# Designing a Nanobody Against Ribosomal Protein bS20

The target is bS20, a bacterial protein of the small ribosomal subunit that binds 16S ribosomal RNA. The sequence used here may be one domain of it.

Target sequence: MANHRSAEKRHRQNLKRRARNRSARAEIRTTIKATLQSIKEGNGEKAAEKAQQATRLLDKGVSHGLVHRNAARRRISRLHRRLAQQAKE

The site lies on helical stretches of the target. One stretch offers Gly44, Glu45, Ala48, Glu49, Ala51 and Gln52; another offers Ser77, His80, Arg81, Leu83, Ala84, Gln86 and Ala87. The surface is therefore mixed. Small alanines leave room for a binder's side chains to lie close, two glutamates bring negative charge to one side, and His80 and Arg81 bring polar and positive character to the other.

The binder is a nanobody, a single antibody domain that meets its target mainly through three loops, CDR1, CDR2 and CDR3. Its residues are numbered sequentially along the chain.

Starting nanobody sequence: QVQLQESGGGLEQPGGSLRLSCATSGVKLYLFAIGWYRQAPGKQRELVATFEGYKTIKYADFVEGRFTISRDNAKNTVYLQMNGLRPEDTAVYYCHARRLFPIPGEPEDYWGQGTQVTVSS

A model of the two together, with the target as the first chain:
Amino acid sequence: MANHRSAEKRHRQNLKRRARNRSARAEIRTTIKATLQSIKEGNGEKAAEKAQQATRLLDKGVSHGLVHRNAARRRISRLHRRLAQQAKE
Amino acid sequence: QVQLQESGGGLEQPGGSLRLSCATSGVKLYLFAIGWYRQAPGKQRELVATFEGYKTIKYADFVEGRFTISRDNAKNTVYLQMNGLRPEDTAVYYCHARRLFPIPGEPEDYWGQGTQVTVSS
Repeated sequence: MANHRSAEKRHRQNLKRRARNRSARAEIRTTIKATLQSIKEGNGEKAAEKAQQATRLLDKGVSHGLVHRNAARRRISRLHRRLAQQAKE
Repeated sequence: QVQLQESGGGLEQPGGSLRLSCATSGVKLYLFAIGWYRQAPGKQRELVATFEGYKTIKYADFVEGRFTISRDNAKNTVYLQMNGLRPEDTAVYYCHARRLFPIPGEPEDYWGQGTQVTVSS
């Protein structure tokens, strides 16, 4: 009897965690997309603001175990390079 | 290639004004934290005023509202308007730029050659 109640509580906690993690990952993707859109529009100032936000979200995602460290570093590096490339155009 | 060129220094009387300019090349200002440091003879280089991000500005306490940092994105130039000059403001003023978005293999910090500001006593 106690094992079934513990399993039910653990299952509910897992579902809640998955929802939070999905929302956090969606925010990362949305912010990166907004950054790239601002770059395409030639709005370097807005792109820089969004890129800082994306970098903070990716770093936070790594510390919370939502994003692999190497994947986050690659995404951040690629975003910074696109900012630099667009600024030279 | 990032380059910083200061100008606008000179000799002034106490209470006078100067405007320093930092012309940048090879960069867009929104990618850098750009500002001003100064170094008096025999002292360590110290922050005067800087953009910490694109919009955020920080001033050293000794500025006491006398200096204003600004920028002109079209000219890729950052300015330091210096009012109410005092003899203790005498120093070489350096433009400094730090990448807000580091790129592996490139320097993160850049310095100009400096411009002398002298305030007579």

In the starting model, CDR1 of the nanobody places Lys28 against target Ala87, Tyr30 against Gly44, Glu45 and Ala48, and Leu31 against Leu83. In CDR2, Tyr54 contacts and hydrogen-bonds to Glu45, while Lys55 forms a salt bridge with Glu49. Framework residue Asn73 also hydrogen-bonds to Glu45. In CDR3, Phe101 lies against Ala48, Ala51, Gln52, His80 and Leu83, and the backbone of Pro102 hydrogen-bonds to His80.

Structures and outcomes alike are computed, not measured: each verdict is a prediction of binding that rests on how a model rates the interface, and no experiment stands behind it. Each mutant below is compared with the parent sequence, meaning the best design reached so far.

## 1. p.Lys28Val

Lys28 sits in CDR1 of the nanobody, where its side chain lies against target Ala87. The mutation puts a shorter, uncharged, branched side chain in its place.

This mutant is expected to hurt, so the parent sequence stays unchanged. The model does not settle on a reliable position for Val28, and the contact with Ala87 can no longer be counted on. A likely reason is that valine is too short to replace lysine's reach, though the loss of positive charge may matter as well.

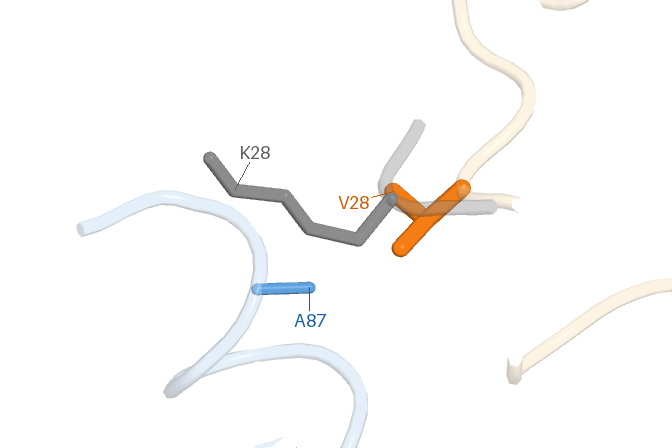
Close-up of p.Lys28Val, with the old side chain in gray, the new one in orange and target residue Ala87 in blue. Dashes in these pictures mark polar contacts in a single prediction; only those that persist from model to model count as bonds in the text.

## 2. p.Lys28Met + p.Leu31Met

Two CDR1 residues change together. In the parent sequence, Lys28 rests on target Ala87 and Leu31 rests on target Leu83. Methionine is about as long as lysine but has no charge; compared with leucine, it is more flexible and unbranched.

The pair is expected to hurt, and neither mutation is kept. Both methionines are placed without confidence, so neither original contact is dependably replaced. Valine and methionine at position 28 both lack lysine's charge, which may be the shared weakness, but the change at Leu31 could equally account for this result.

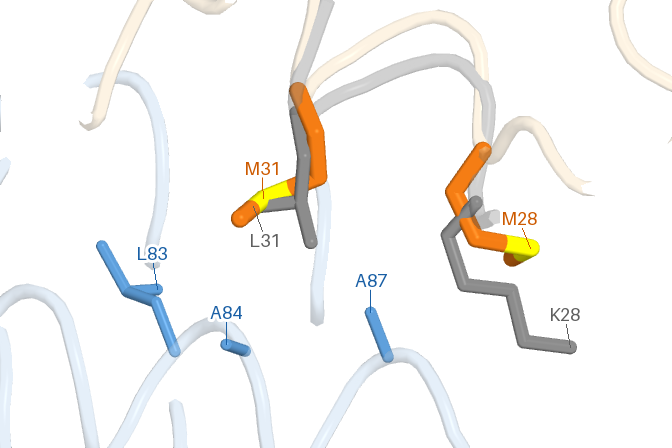
Close-up of p.Lys28Met and p.Leu31Met, with target residues Leu83, Ala84 and Ala87.

## 3. p.Tyr54Arg

Tyr54 belongs to CDR2 of the nanobody. It lies against target Glu45 and hydrogen-bonds to it. The mutation exchanges an aromatic side chain for a long, positively charged one.

Here the mutant is expected to help, and Arg54 becomes part of the parent sequence. Its modelled contacts are surprisingly light: it only grazes Ala48, Glu49 and Gln52 on the target. Positive charge near Glu45 and Glu49 is a reasonable inference for the gain, but such faint contacts do not demonstrate it.

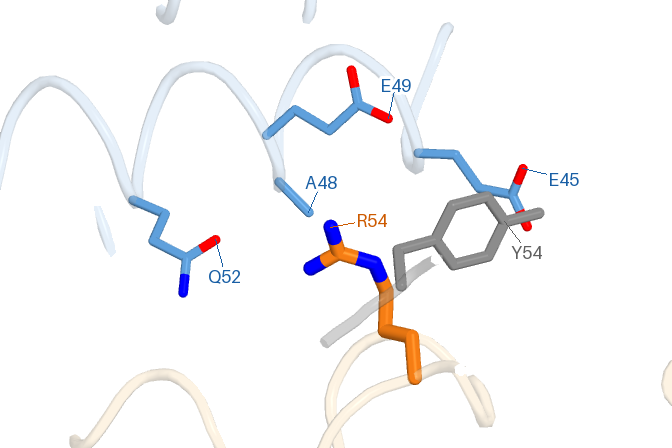
Close-up of p.Tyr54Arg, with target residues Glu45, Ala48, Glu49 and Gln52.

## 4. p.Arg99Lys + p.Ile103Leu

Both mutations fall in CDR3. Arg99 has no steady contact with the target, whereas Ile103 lies against target His80 and Arg81. Each replacement is conservative: one positive charge for another, and one greasy side chain for another of equal size but different branching.

Even so, the double mutant is expected to hurt, and the parent sequence stands. Leu103 keeps the contacts with His80 and Arg81, Lys99 still finds no steady partner, and the nanobody's Arg54 even gains a salt bridge with target Glu49. The contacts do not explain the decline, nor can it be assigned to either mutation. An added salt bridge evidently does not guarantee a better prediction.

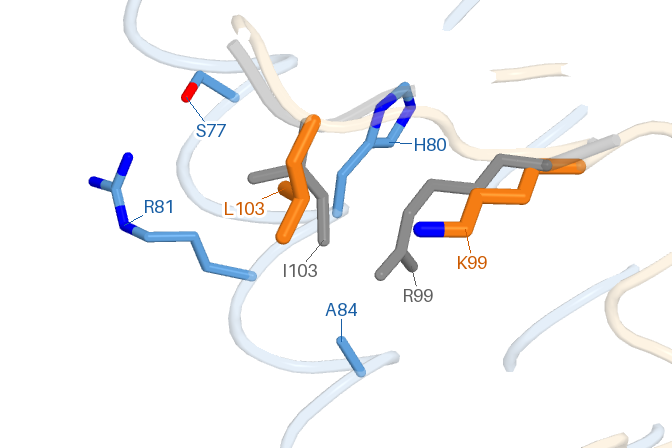
Close-up of p.Arg99Lys and p.Ile103Leu, with target residues Ser77, His80, Arg81 and Ala84.

## 5. p.Pro104Asn

Pro104, also in CDR3, lies against target Ser77. Asparagine replaces its compact ring with a polar side chain.

The mutation is expected to make no real difference, and proline is retained. Asn104 drops the contact with Ser77 and only brushes Arg81. Since a modest contact is traded for a fainter one at no predicted cost, the side chain at this position probably contributes little.

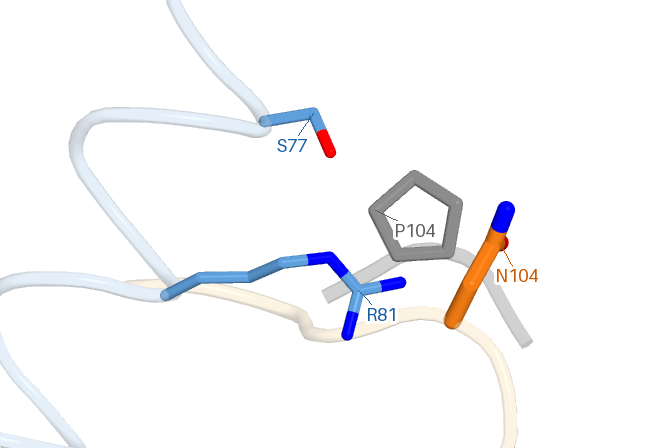
Close-up of p.Pro104Asn, with target residues Ser77 and Arg81.

## 6. p.Tyr30Trp

Tyr30 is a CDR1 residue whose aromatic side chain lies against target Gly44 and Glu45. Tryptophan is aromatic too, but larger.

This mutant is expected to hurt, leaving Tyr30 in place. On paper the interface looks richer: Trp30 still meets Gly44 and Glu45, its side chain hydrogen-bonds to the backbone of Gly44, and Arg54 of the nanobody forms a salt bridge with target Glu49. The extra bulk may fit less comfortably, but the listed contacts do not show why the prediction falls.

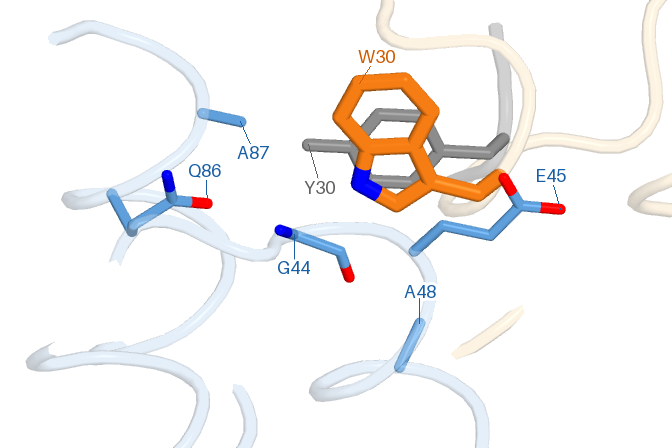
Close-up of p.Tyr30Trp, with target residues Gly44, Glu45, Ala48, Gln86 and Ala87.

## 7. p.Phe101Leu

Phe101 in CDR3 has the broadest set of contacts in the nanobody, touching target Ala48, Ala51, Gln52, His80 and Leu83. Leucine is also hydrophobic, but smaller and not aromatic.

The mutant is expected to hurt, and phenylalanine remains in the parent sequence. Leu101 holds on to Ala48, Ala51, Gln52 and His80 but loses Leu83. The smaller side chain probably fills this part of the interface less completely.

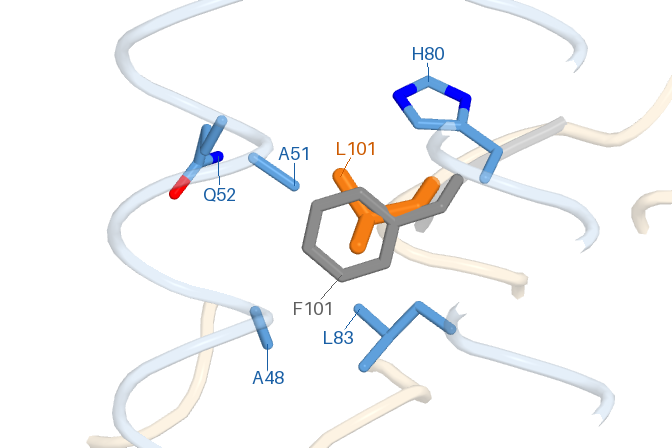
Close-up of p.Phe101Leu, with target residues Ala48, Ala51, Gln52, His80 and Leu83.

## 8. p.Phe101Gln

The same CDR3 residue now changes to glutamine. The mutation removes the aromatic ring that meets Ala48, Ala51, Gln52, His80 and Leu83, and supplies a polar amide.

It is expected to hurt badly, much more than a small shift in preference, and is not carried forward. No dependable position emerges for Gln101, so none of phenylalanine's contacts can be assumed to survive. Polarity is the likely problem: an amide gains little from a surface lined with alanines and a leucine.

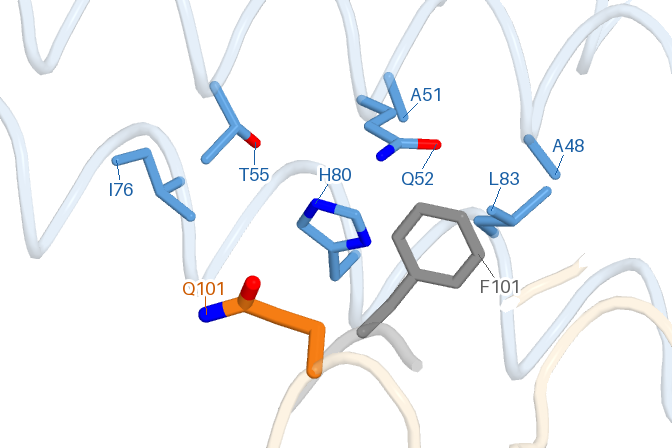
Close-up of p.Phe101Gln, with target residues Ala48, Ala51, Gln52, Thr55, Ile76, His80 and Leu83.

## 9. p.Tyr30Lys + p.Pro104Asn

This mutant joins a CDR1 mutation to one in CDR3. Tyr30 lies against target Gly44 and Glu45; Pro104 lies against target Ser77. Lysine could in principle be attracted to the negative charge of Glu45.

The combination is expected to hurt severely, and the parent sequence is kept. Neither Lys30 nor Asn104 is confidently placed. Because p.Pro104Asn alone is predicted to be neutral, suspicion falls on the loss of the aromatic ring at position 30, although an effect of the two together cannot be excluded.

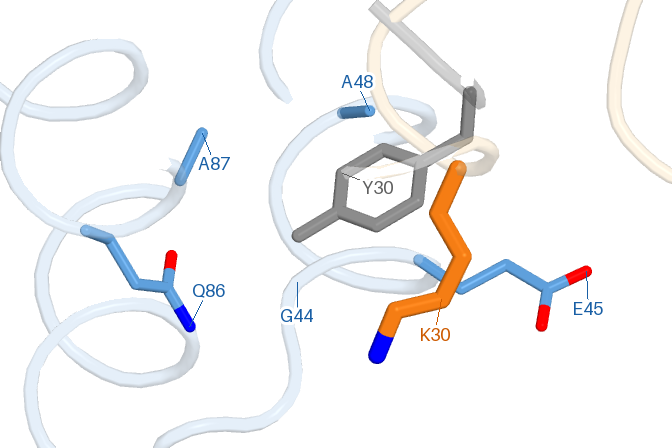
Close-up of p.Tyr30Lys, with target residues Gly44, Glu45, Ala48, Gln86 and Ala87.

## 10. p.Tyr30Gln + p.Pro104Glu

The same two positions change again, this time to glutamine and glutamate. The contacts at stake are those of Tyr30 with Gly44 and Glu45, and of Pro104 with Ser77.

Once more the pair is expected to hurt by a wide margin, and neither mutation is adopted. The model offers no trustworthy placement for either new side chain. Losing tyrosine's ring is again a plausible cause, but glutamate at position 104 has not been seen alone, so the blame stays shared.

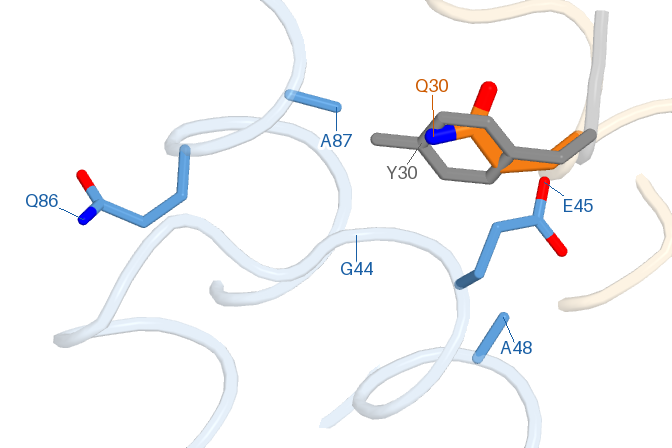
Close-up of p.Tyr30Gln, with target residues Gly44, Glu45, Ala48, Gln86 and Ala87.

## 11. p.Pro102Tyr

Pro102 of CDR3 meets the target through its backbone, which hydrogen-bonds to His80. The mutation installs a large aromatic side chain on that stretch of loop.

The mutant is expected to hurt badly, so proline stays. Tyr102 has no reliable pose, and the hydrogen bond to His80 is no longer assured. Tyrosine's much greater size may disturb the loop. A side chain can matter even where the visible contact belongs to the backbone.

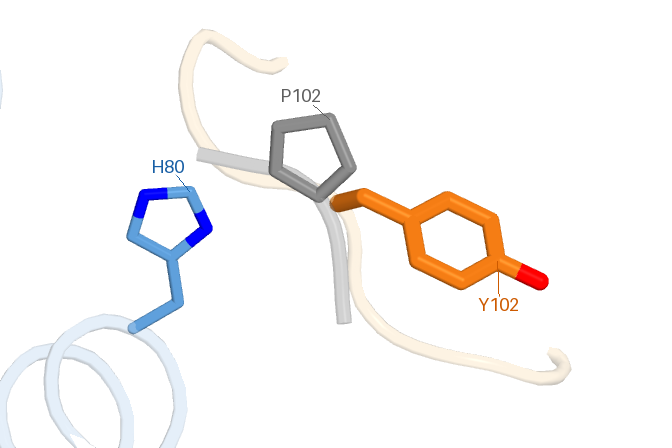
Close-up of p.Pro102Tyr, with target residue His80.

## 12. p.Phe101Ser

Position 101 is tested with serine, which is small and polar. At stake are phenylalanine's contacts with target Ala48, Ala51, Gln52, His80 and Leu83.

This mutation is expected to hurt heavily, and Phe101 is retained. Ser101 cannot be placed with confidence. It lacks both the size and the hydrophobic character of phenylalanine, which fits the pattern at this position: leucine, still hydrophobic, is predicted to cost less than either glutamine or serine.

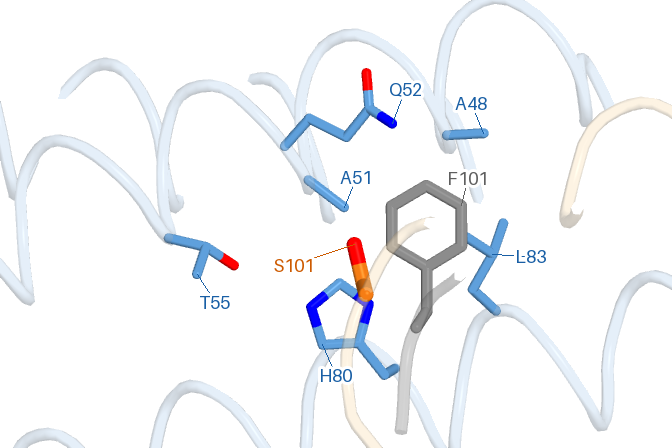
Close-up of p.Phe101Ser, with target residues Ala48, Ala51, Gln52, Thr55, His80 and Leu83.

## 13. p.Ile103Tyr

Ile103 in CDR3 lies against target His80 and Arg81. Tyrosine is larger and aromatic, and carries a hydroxyl group.

The mutation is expected to help, and Tyr103 enters the parent sequence. It preserves the contacts with His80 and Arg81 and adds one with Ala84. The larger side chain probably covers more of this surface.

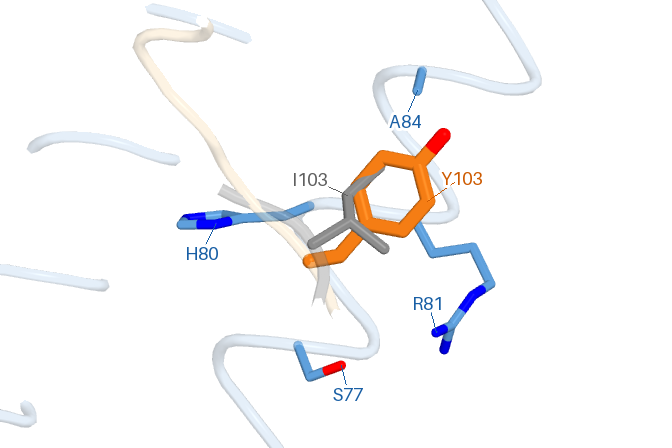
Close-up of p.Ile103Tyr, with target residues Ser77, His80, Arg81 and Ala84.

## 14. p.Tyr103Ser

Tyr103 now touches target His80, Arg81 and Ala84. Serine keeps a hydroxyl group but removes the aromatic ring.

The mutant is expected to hurt greatly, and tyrosine stays. Ser103 has no confidently modelled position. A hydroxyl group alone is evidently no substitute in the prediction; the missing bulk is the likely reason.

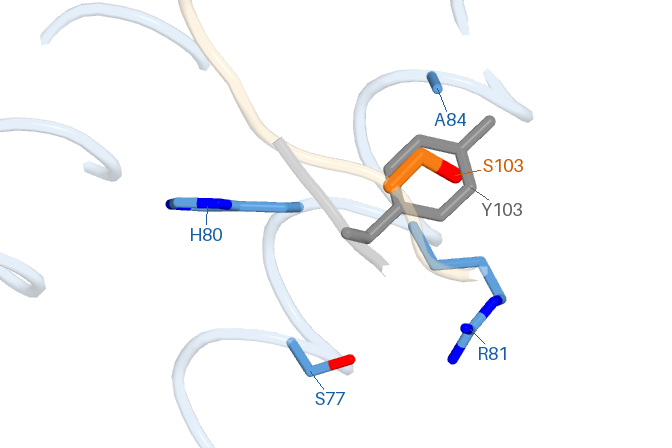
Close-up of p.Tyr103Ser, with the mutant laid onto the pose of the parent sequence and target residues Ser77, His80, Arg81 and Ala84 shown.

## 15. p.Tyr103Glu

The same tyrosine, with its contacts to His80, Arg81 and Ala84, is replaced by glutamate. A negative charge near Arg81 might seem attractive.

Yet this mutant too is expected to hurt badly, and the parent sequence is unchanged. Glu103 retains only Ala84. Elsewhere in the nanobody, Leu31 gains a contact with Ala87 and Asn73 a hydrogen bond to Glu45, while the backbone of Pro102 loses its hydrogen bond to His80. Glutamate's smaller, non-aromatic side chain probably cannot replace tyrosine's coverage, and the gains do not make up for it.

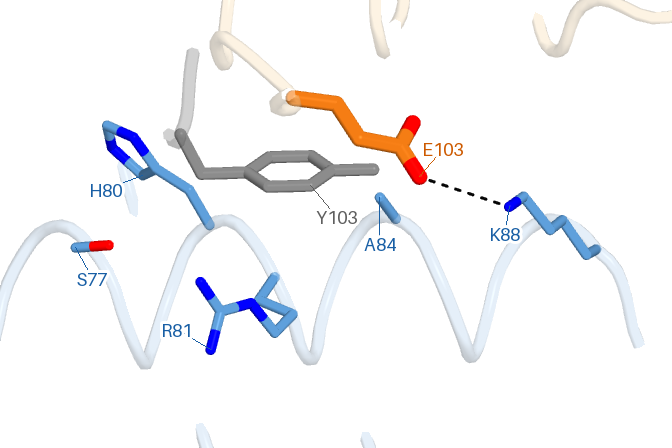
Close-up of p.Tyr103Glu, with target residues Ser77, His80, Arg81, Ala84 and Lys88.

## 16. p.Arg99Tyr

Arg99 of CDR3 makes only a marginal contact with target Ala84. The mutation replaces its long, charged side chain with an aromatic one.

It is expected to hurt badly, and arginine is kept. Tyr99 is not confidently placed. So slight a contact with Ala84 does not explain so large a loss; Arg99 may matter in a way the contacts do not reveal.

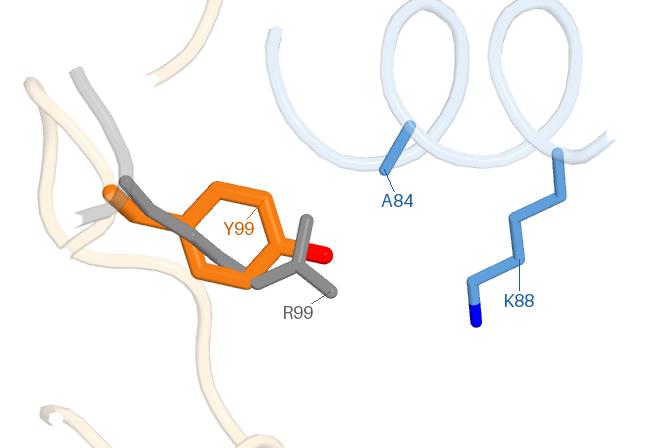
Close-up of p.Arg99Tyr, with target residues Ala84 and Lys88.

## 17. p.Leu29Phe + p.Arg54Asn

One mutation lies in CDR1 and the other in CDR2. Leu29 has no steady contact with the target, and Arg54 only skims Glu45 and Glu49. Phenylalanine adds an aromatic ring at position 29, while asparagine shortens position 54 and removes its charge.

Together they are expected to help, and both join the parent sequence. Neither Phe29 nor Asn54 makes a steady contact, so the interface does not explain the gain, and the two effects cannot be separated. The result does suggest that a positive charge at position 54 is not essential.

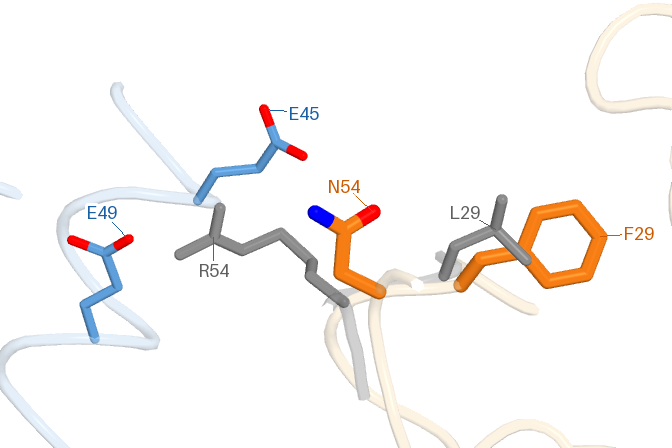
Close-up of p.Leu29Phe and p.Arg54Asn, with target residues Glu45 and Glu49.

## The final design

The best design overall is the mutant from the preceding section. It differs from the starting nanobody by p.Leu29Phe + p.Tyr54Asn + p.Ile103Tyr and is predicted to be far better, with moderate confidence in its modelled interface.

Final nanobody sequence: QVQLQESGGGLEQPGGSLRLSCATSGVKFYLFAIGWYRQAPGKQRELVATFEGNKTIKYADFVEGRFTISRDNAKNTVYLQMNGLRPEDTAVYYCHARRLFPYPGEPEDYWGQGTQVTVSS

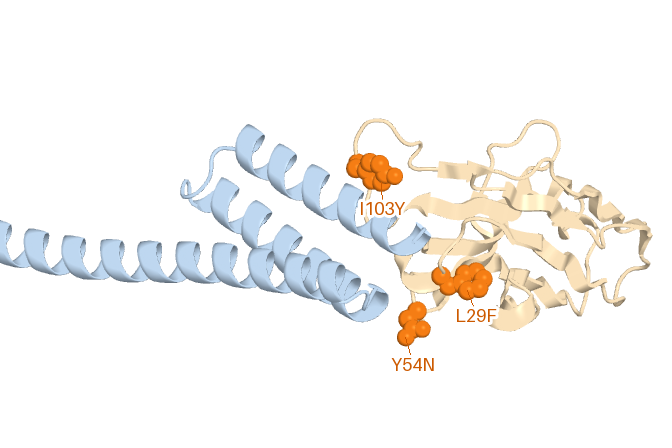
The whole final complex, with the target in pale blue, the nanobody in pale orange and the side chains that differ from the start as orange spheres.

## What this target wants from a binder

The predictions favor a CDR3 that presents broad, aromatic side chains to the helices. Position 101 calls for phenylalanine against Ala48, Ala51, Gln52, His80 and Leu83: leucine is a weaker substitute, and small or polar residues are best avoided. Position 103 favors tyrosine over isoleucine, against His80, Arg81 and Ala84, with serine and glutamate both strongly disfavored. Between them, proline at 102 is preferred to tyrosine, and its backbone hydrogen-bonds to His80.

In CDR1, tyrosine at position 30 suits Gly44 and Glu45. Tryptophan is predicted to be worse despite keeping those contacts, and lysine and glutamine fare very poorly, though only in combination with changes at position 104. Lysine at position 28 is favored over valine and probably over methionine. Leu31 rests on Leu83, but its own importance has not been isolated.

Other positions demand more caution. Position 104 tolerates asparagine, while arginine at 99 appears worth keeping for reasons the contacts do not show. At position 54, arginine is preferred to tyrosine, and asparagine does well alongside Phe29, so neither an aromatic ring nor a charge seems required there. The broader lesson is to avoid judging a mutation by its count of hydrogen bonds and salt bridges: on this surface, well-matched bulk at a few positions is predicted to matter more.